Target, coenzyme PQQ synthesis protein D (PqqD) from Actinokineospora: MSVSLRAEVSMATSALGAVLLDERTGKYWQLNRSGKQVLETLLAGGTLPDVVAAVTSVYRADPDTVAADAEDLVAHLLSSGLITR
Starting binder, an antibody Fv with a heavy chain (H:) and a light chain (L:): VH: EVQLQESGPSLVKPSQTLSLTCSVTGDSVTSIDWSWIRKFPGNKLEYMGYISYEGSTYYHPSLKSRISITRDTSKNQYYLQLNSVTTEDTATYYCASGGLVVWGAGTTVTVSS VL: DIVLTQSPATLSVTPGDSVSLSCRASQSVYKNLHWYQQKSHESPRLLIKYASFLLSGIPSRFSGSGSGTDFTLSINSVETEDFGMYFCQQSKSDPWTFGGGTKLEIK

Folding the sequences together gives this model.
Amino acid sequence: MSVSLRAEVSMATSALGAVLLDERTGKYWQLNRSGKQVLETLLAGGTLPDVVAAVTSVYRADPDTVAADAEDLVAHLLSSGLITR
Amino acid sequence: EVQLQESGPSLVKPSQTLSLTCSVTGDSVTSIDWSWIRKFPGNKLEYMGYISYEGSTYYHPSLKSRISITRDTSKNQYYLQLNSVTTEDTATYYCASGGLVVWGAGTTVTVSS
Amino acid sequence: DIVLTQSPATLSVTPGDSVSLSCRASQSVYKNLHWYQQKSHESPRLLIKYASFLLSGIPSRFSGSGSGTDFTLSINSVETEDFGMYFCQQSKSDPWTFGGGTKLEIK
């Protein structure tokens, strides 16, 4: 499953997370560090297993919980109009 | 690129405290979880514990009474302290990222009179 | 603690042979089983995560399979740089544990 930012959305990143700005509406969304990592992996063409491997390479986290949270994040970003498939 | 380097004494006397440092470059010590692992003579690996990005710790139950894992954000380092060592603590000690993907080179510690 | 039993303890082969290394868990770890290579005087190198996920930069001659309690690391056409120790590690339950290792050596 690949995703892209919509053309009107910009992303500012730091070591602590990311901010997505919808430039059309002026609305902001904040991602913590793990949410940033999920989104960056997917934007680079990664799959859900790639996301799980990337997150659990640096955090002691349950892989099923990581997968579920990643799917929830993607669903939320899709429904908010920030990313497309 | 994250890089890890262990440092500390190569020889410690029984009953003393073993103190090791892991120096982290390429990421902040507060950004992810960090682990300590040791390898005994005879190739037995033991997971010792970790410090989370938030600063909470987990310790192997067999070590819980003698182990401490801490960090210093200003130096970008995290530490292993193992109290009351015996010759059975002779091992090569490794620092690693929380999921054991990035490892330091290891440092061999001998506990001997 | 979950005990991981690796067999054989030593595997002597000629370069070009294909081999399989076994890791058995004392209780189910689902797919939470990872494989490491460690050569003399080096730190462990992760080859395979979650039973079958091959890490970037690891040669495709390595593959992993299994779930639950019975896992296999396969090396198709062993090369001279593959000789060394191989360890499995489970991340299902604390404490995380490692197998005793399999030594892959030249015949």
């Amino acid at each position: 499953m690949s995703v892209s930012l919509r053309a009107e959305v910009s992303m500012a990143t730091s070591a602590l997370g990311a901010v997505l700005l919808d430039e059309r509406t002026g609305k902001y969304w904040q991602l913590n560090r793990s949410g940033k990592q999920v989104l960056e992996t997917l934007l680079a063409g990664g799959t859900l297993p790639d996301v799980v491997a990337a997150v659990t390479s640096v955090y002691r986290a349950d892989p099923d919980t990581v997968a579920a949270d990643a799917e929830d994040l993607v669903a939320h970003l899709l429904s908010s109009g920030l990313i497309t498939r | 690129e994250v890089q890890l380097q262990e440092s500390g004494p190569s020889l410690v006397k029984p009953s003393q405290t073993l103190s090791l440092t892991c120096s982290v470059t390429g990421d902040s010590v507060t950004s992810i979880d960090w682990s300590w692992i040791r390898k005994f003579p005879g190739n037995k690996l033991e997971y010792m514990g970790y410090i989370s990005y938030e600063g909470s710790t987990y310790y192997h139950p067999s070590l819980k009474s003698r182990i401490s894992i801490t960090r210093d954000t200003s130096k970008n380092q995290y530490y292993l302290q193992l109290n009351s060592v015996t010759t059975e603590d002779t091992a090569t000690y490794y620092c690693a990222s929380g999921g054991l993907v990035v490892w330091g080179a290891g440092t061999t510690v001998t506990v001997s009179s | 603690d979950i005990v991981l039993t690796q067999s054989p303890a030593t595997l002597s082969v000629t370069p070009g042979d294909s081999v399989s290394l076994s890791c058995r868990a004392s209780q189910s770890v689902y797919k939470n089983l990872h494989w490491y290579q460690q050569k003399s005087h080096e730190s462990p190198r992760l080859l395979i995560k979650y039973a079958s996920f091959l890490l970037s930069g690891i040669p495709s001659r390595f593959s992993g399979s299994g779930s639950g309690t019975d896992f296999t690391l396969s090396i198709n056409s062993v090369e001279t740089e593959d000789f060394g120790m191989y360890f499995c590690q489970q991340s299902k339950s604390d404490p995380w544990t490692f197998g005793g290792g399999t030594k892959l050596e030249i015949k």

Every pose, contact and change in binding described here is computed from structure prediction; none has been measured.

Residues are numbered sequentially along each chain. Binder residues carry the prefix H: or L:, and target residues are called PqqD residues. The site combines helical residues, among them R33, P49, D50, V52, A53, T56, S57, V58 and P63, with a loop running through Y59, R60, A61 and D62. L16, in another loop, lies at its edge. The surface is mixed: two arginines, two aspartates, small side chains and a few greasy patches.

In the starting model, the heavy chain covers R33 and the stretch from S57 to R60. H:D27 forms a salt bridge with PqqD R33, H:D33 bonds with V58 and R60, and the tip of CDR-H3 lies along S57. The light chain covers the helix from D50 to T56 with L:K49, L:Y50 and L:F53, while L:D94 forms a salt bridge with R60. Each variant below is compared with the baseline, the best design so far.

### H:G99P with L:Y50S

The first variant changes both chains. H:G99, in CDR-H3, shares a backbone-to-backbone hydrogen bond with PqqD S57. L:Y50, in CDR-L2, packs against V52 and P63 and hydrogen-bonds to T56. The swaps put a rigid proline at the first position and a small serine at the second.

Computed binding goes down sharply, and the baseline stays as it was. The model gives no reliable pose, so there are no new contacts to read. Proline restricts the backbone where glycine leaves it free, and serine is much smaller than tyrosine; either change could plausibly hurt, and the pair cannot be separated.

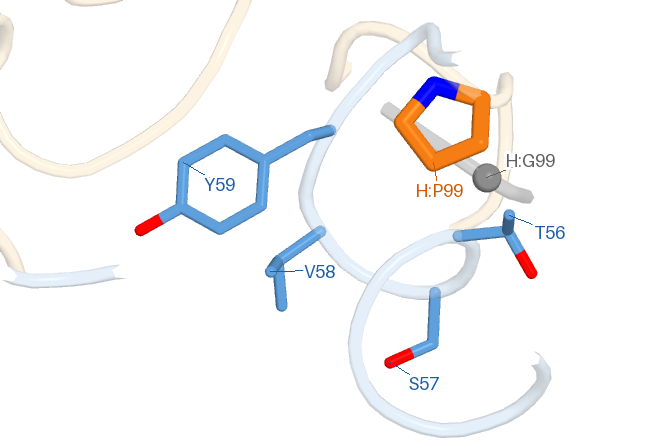
Close-up of H:G99P, with the old side chain in gray, the new one in orange and PqqD T56, S57, V58 and Y59 in blue. Each close-up shows one of several predicted models, with close polar atoms joined by dashes; the text counts only contacts that most of the models share.

### H:G99E with L:D94G

The same CDR-H3 glycine now becomes glutamate. Alongside it, L:D94 in CDR-L3, which forms the salt bridge with PqqD R60, becomes glycine.

Again computed binding drops a long way, and the baseline is kept. No trustworthy pose emerges here either. Glutamate brings bulk and charge to a spot that held no side chain, while L:D94G removes the negative partner of R60. Both are likely costs, but their shares are unknown.

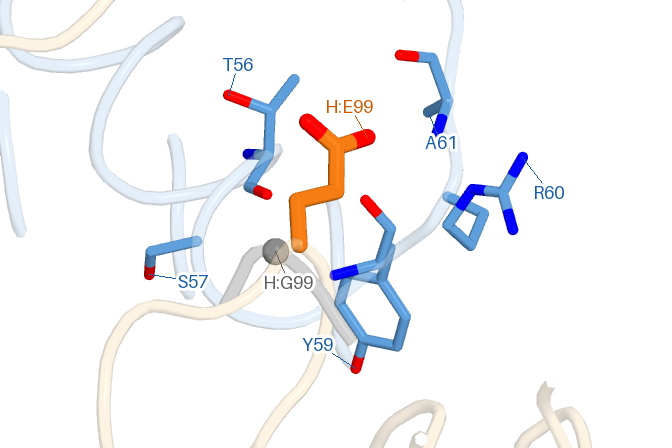
Close-up of H:G99E, laid onto the earlier design's pose, with PqqD T56, S57, Y59, R60 and A61.

### H:V101D with L:F53Y

H:V101, near the end of CDR-H3, packs against PqqD S57. L:F53, in CDR-L2, lies against D50 and A53. The swaps introduce an aspartate and a tyrosine, the latter being phenylalanine with a hydroxyl added.

Computed binding goes up, and both swaps enter the baseline. H:D101 still packs against S57. L:Y53 keeps its neighbors, also reaches P49, and gains a hydrogen bond to D50. Nearby, L:K49 now hydrogen-bonds to T56 and to the backbone of A53, though L:Y50 loses its bond to T56. The added hydroxyl beside a charged aspartate is a reasonable explanation, but the two swaps were made together and neither can claim the gain.

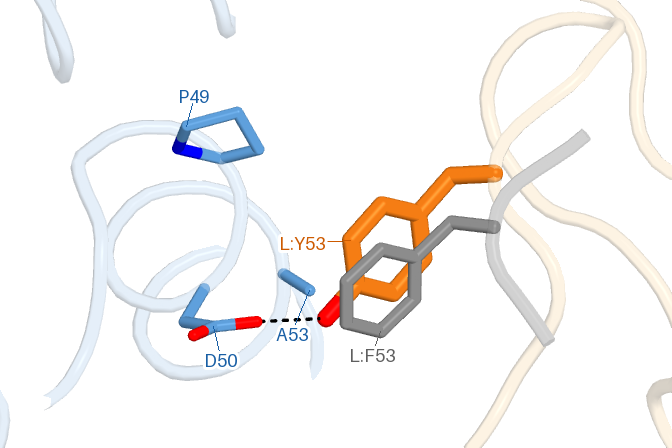
Close-up of L:F53Y, with PqqD P49, D50 and A53.

### H:Y53E with H:D101S

Both swaps are in the heavy chain. H:Y53, in CDR-H2, packs against PqqD R33 and Y59 in the current baseline. H:D101 rests on S57. They become glutamate and serine.

Computed binding stays about level, so the baseline does not change. H:E53 keeps its packing against Y59 but no longer touches R33. H:S101 still lies on S57 and adds a hydrogen bond to its backbone. In the light chain, L:Y50 regains its bond to T56, while L:K49 loses the one to the backbone of A53. Contacts gained and lost may roughly cancel, though the model does not show how much each is worth.

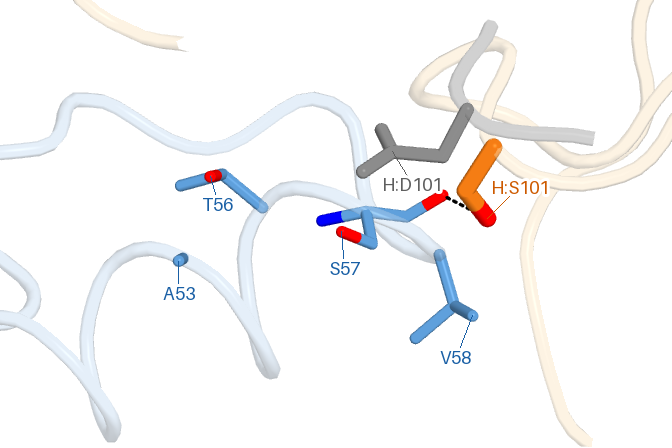
Close-up of H:D101S, with PqqD A53, T56, S57 and V58.

### H:G98Y

This variant makes one swap. H:G98, in CDR-H3, has only slight contact with PqqD S57, V58 and R60. Tyrosine puts a large aromatic ring there.

Computed binding falls steeply, and the baseline stands. The predicted pose is no longer dependable. Since this is the only change, the loss belongs to it, and the likeliest reason is size: a residue with no side chain, sitting close to the target, is replaced by one of the bulkiest.

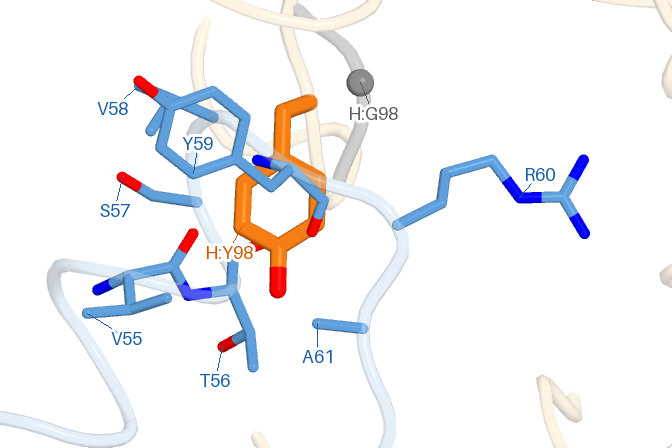
Close-up of H:G98Y, laid onto the earlier design's pose, with PqqD V55, T56, S57, V58, Y59, R60 and A61.

### H:I32L

H:I32, in CDR-H1, packs against PqqD V58 and Y59. Leucine has the same size and the same greasy character, but its branch sits one carbon farther out.

Computed binding goes up, and H:L32 joins the baseline. The new residue packs against the same two neighbors, and L:Y50 regains its hydrogen bond to T56. The swap acts alone, so the gain is its own. The contacts explain little of it; leucine's different shape may simply suit this greasy patch better.

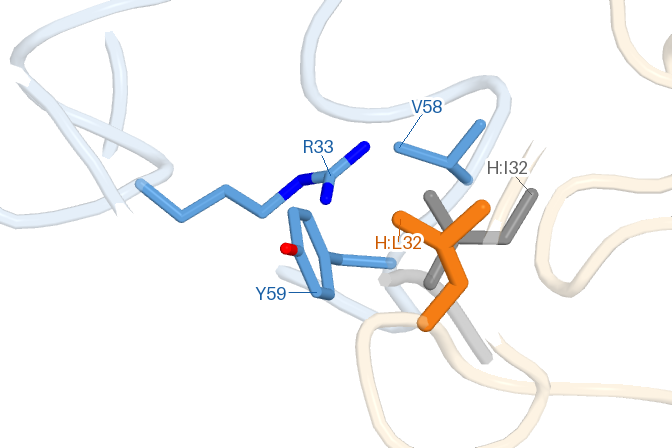
Close-up of H:I32L, with PqqD R33, V58 and Y59.

### H:S31E with L:N32K

One swap falls in each chain. H:S31, in CDR-H1, hydrogen-bonds to PqqD R33 and packs against it, while its backbone bonds to Y59. L:N32, in CDR-L1, makes only slight contact with P63. Glutamate brings a negative charge to the first position, lysine a positive one to the second.

Computed binding goes up, and both swaps are carried forward. H:E31 packs against L16 and R33 and keeps the backbone bond to Y59, although the side-chain hydrogen bond to R33 is gone. L:K32 forms a salt bridge with D62 and packs against P63. H:L32 now also touches R33. Each new charge sits near an opposite one on the target, which probably helps, but the variant does not show how the gain divides.

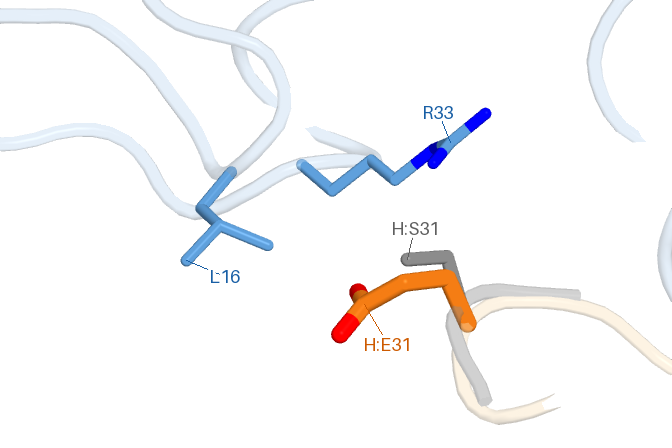
Close-up of H:S31E, with PqqD L16 and R33.

### L:K32R

The new lysine in CDR-L1, which pairs with PqqD D62 and packs against P63, becomes arginine. The positive charge is kept on a larger head group.

Computed binding is essentially unchanged, and lysine stays in the baseline. L:R32 forms salt bridges with both D62 and D64 and still packs against P63, while H:L32 loses its contact with R33. The extra salt bridge brings no predicted benefit, perhaps because one positive charge already meets most of the need here.

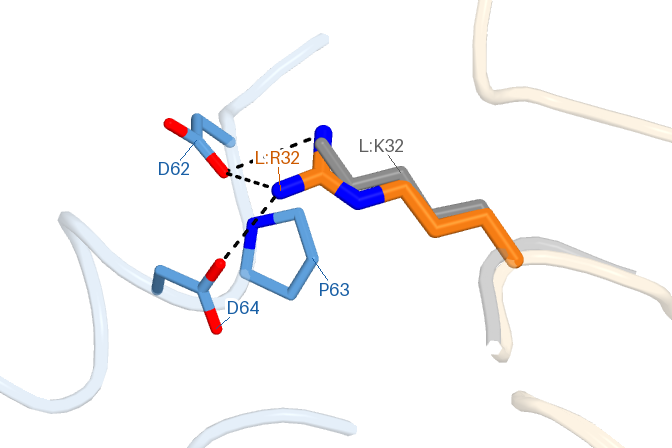
Close-up of L:K32R, with PqqD D62, P63 and D64.

### H:L32I with L:Y53F

Two positions return to their starting residues. H:L32 packs against PqqD R33, V58 and Y59. L:Y53 packs against P49, D50 and A53 and hydrogen-bonds to D50.

Computed binding goes down, and the baseline is retained. H:I32 keeps V58 and Y59 but not R33. L:F53 keeps all its packing and loses the bond to D50. Isoleucine was already the weaker choice when position 32 was tested alone, so it probably contributes; the lost hydroxyl may add to the drop, but this pair does not prove it.

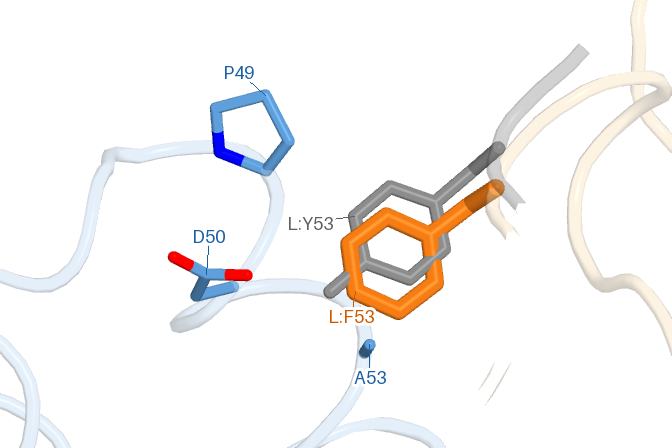
Close-up of L:Y53F, with PqqD P49, D50 and A53.

### H:D27S with H:G98K

H:D27, in CDR-H1, holds the salt bridge with PqqD R33. H:G98 is the CDR-H3 glycine that lies lightly against S57, V58 and R60. They become serine and lysine.

Computed binding drops heavily, and the baseline remains. The model offers no pose worth interpreting. Serine cannot supply the charge that R33 was paired with, and lysine puts a long, positive side chain near R60. Either could be responsible.

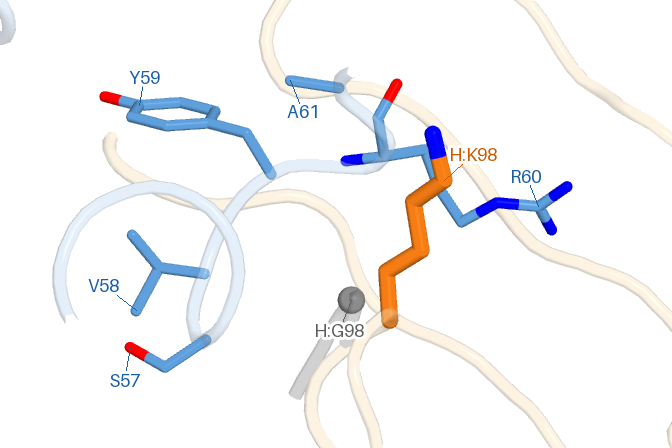
Close-up of H:G98K, laid onto the earlier design's pose, with PqqD S57, V58, Y59, R60 and A61.

### H:G98Y on the newer baseline

The tyrosine swap at H:G98 is tried once more, now with H:L32, H:E31 and L:K32 in place. The glycine has the same light contact with PqqD S57, V58 and R60 as before.

The result is the same large fall in computed binding, and the baseline keeps its glycine. Once more the pose cannot be relied on. The improvements elsewhere do not make this position tolerant, which fits the idea that it lacks room for a big side chain.

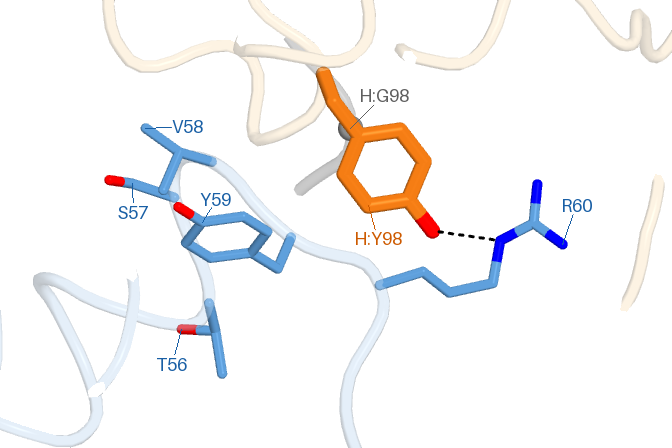
Close-up of H:G98Y on the newer baseline, with PqqD T56, S57, V58, Y59 and R60.

### H:S97H with H:D101A

Both swaps are in CDR-H3. H:S97 hydrogen-bonds to the backbone of PqqD S57, and H:D101 packs against the same residue. They become histidine and alanine.

Computed binding goes down, and neither swap is kept. H:H97 packs against V58 but loses the bond to S57. H:A101 still lies against S57. L:K49 gives up its hydrogen bonds to A53 and T56 and packs against T56 instead. The loss of polar contacts is the likely cause, though it cannot be assigned to one swap.

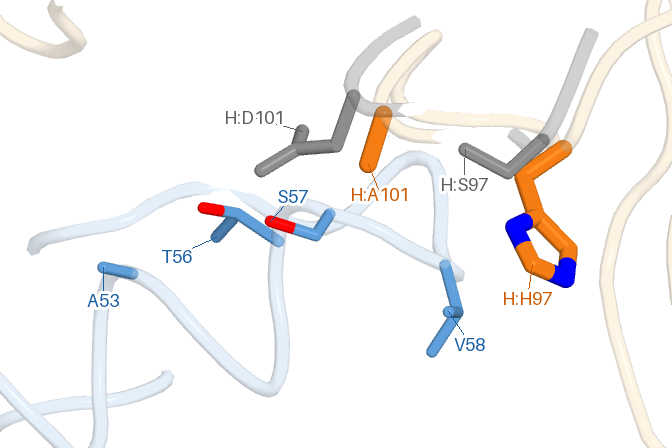
Close-up of H:S97H and H:D101A, with PqqD A53, T56, S57 and V58.

### L:Y53D

L:Y53, which packs against PqqD P49, D50 and A53 and hydrogen-bonds to D50, becomes aspartate: small, negative and without a ring.

Computed binding falls a long way, and tyrosine stays. L:D53 has no lasting contact with the target, and L:K49 stops packing against A53. With only one swap made, the loss is clearly tied to this position. The aromatic surface is gone, and a negative charge now faces the negative D50, so repulsion probably adds to the damage.

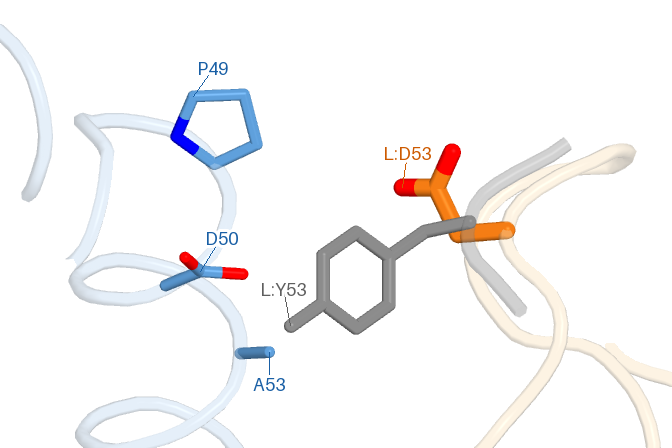
Close-up of L:Y53D, with PqqD P49, D50 and A53.

### H:D27V with H:Y50I

H:D27 and its salt bridge with PqqD R33 are tested again, this time with valine. H:Y50, in CDR-H2, packs against R60 and becomes isoleucine.

Computed binding goes down sharply, and the baseline is unchanged. H:V27 makes no stable contact, and H:L32 loses its touch on R33. H:I50 still packs against R60, where H:Y58 now joins it. The missing charge opposite R33 is the more visible loss, but a contribution from H:Y50I cannot be excluded.

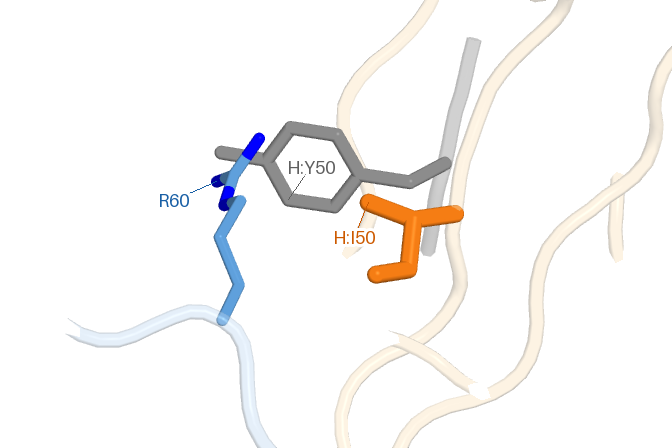
Close-up of H:Y50I, with PqqD R60.

### H:Y53R with L:Y53F

Both chains have a tyrosine numbered 53. H:Y53 packs against PqqD Y59; L:Y53 packs against P49, D50 and A53 and hydrogen-bonds to D50. The first becomes arginine, the second phenylalanine.

Computed binding goes down, and both tyrosines stay. H:R53 still packs against Y59 and adds a hydrogen bond to it. L:F53 keeps its packing but loses the bond to D50. That lost bond is a likely part of the cost, since the new one to Y59 does not rescue the variant, but arginine may also do harm of its own.

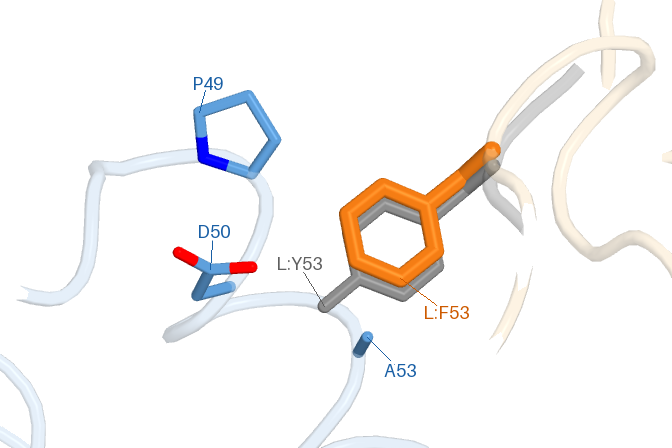
Close-up of L:Y53F, with PqqD P49, D50 and A53.

### The best design and what this target wants

The best design is the baseline that combines H:S31E, H:I32L, H:V101D, L:N32K and L:F53Y. Its computed binding is far above the start, with moderate confidence in the predicted interface.

Final binder: VH: EVQLQESGPSLVKPSQTLSLTCSVTGDSVTELDWSWIRKFPGNKLEYMGYISYEGSTYYHPSLKSRISITRDTSKNQYYLQLNSVTTEDTATYYCASGGLDVWGAGTTVTVSS VL: DIVLTQSPATLSVTPGDSVSLSCRASQSVYKKLHWYQQKSHESPRLLIKYASYLLSGIPSRFSGSGSGTDFTLSINSVETEDFGMYFCQQSKSDPWTFGGGTKLEIK

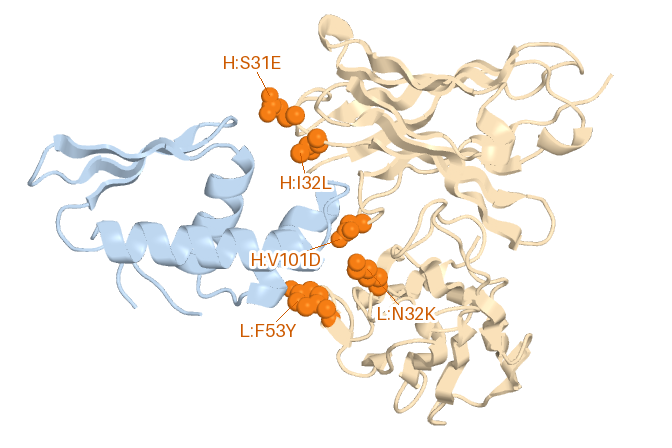
The whole final complex, with PqqD in pale blue, the binder in pale orange and the side chains that differ from the start as orange spheres.

The predictions favor a binder that matches the charges of PqqD and fits closely around S57. Near R33 they favor negative side chains: H:D27 holds the salt bridge, and both variants that removed it did much worse, though each carried a second swap. H:E31 fits the same pattern, again without separate proof. Near D62, a positive residue at L:32 is favored, with lysine and arginine about equal. L:D94 gives R60 a negative partner, and its one replacement came in a failed pair.

At H:32, leucine is favored over isoleucine against V58 and Y59, one of the few preferences shown by a swap made alone. At L:53, tyrosine looks best: aspartate alone is very costly, and phenylalanine appears only in the weaker member of each comparison, always with another swap.

In CDR-H3, H:G98 should stay small, since tyrosine fails on two baselines. H:G99 probably should too, although proline and glutamate were each tested with a partner. H:S97 is best left able to bond with S57. H:D101 is less settled: serine came out level and alanine lower, both in pairs. The main things to avoid are bulk at the CDR-H3 glycines, negative charge beside D50, and loss of the negative charge that faces R33.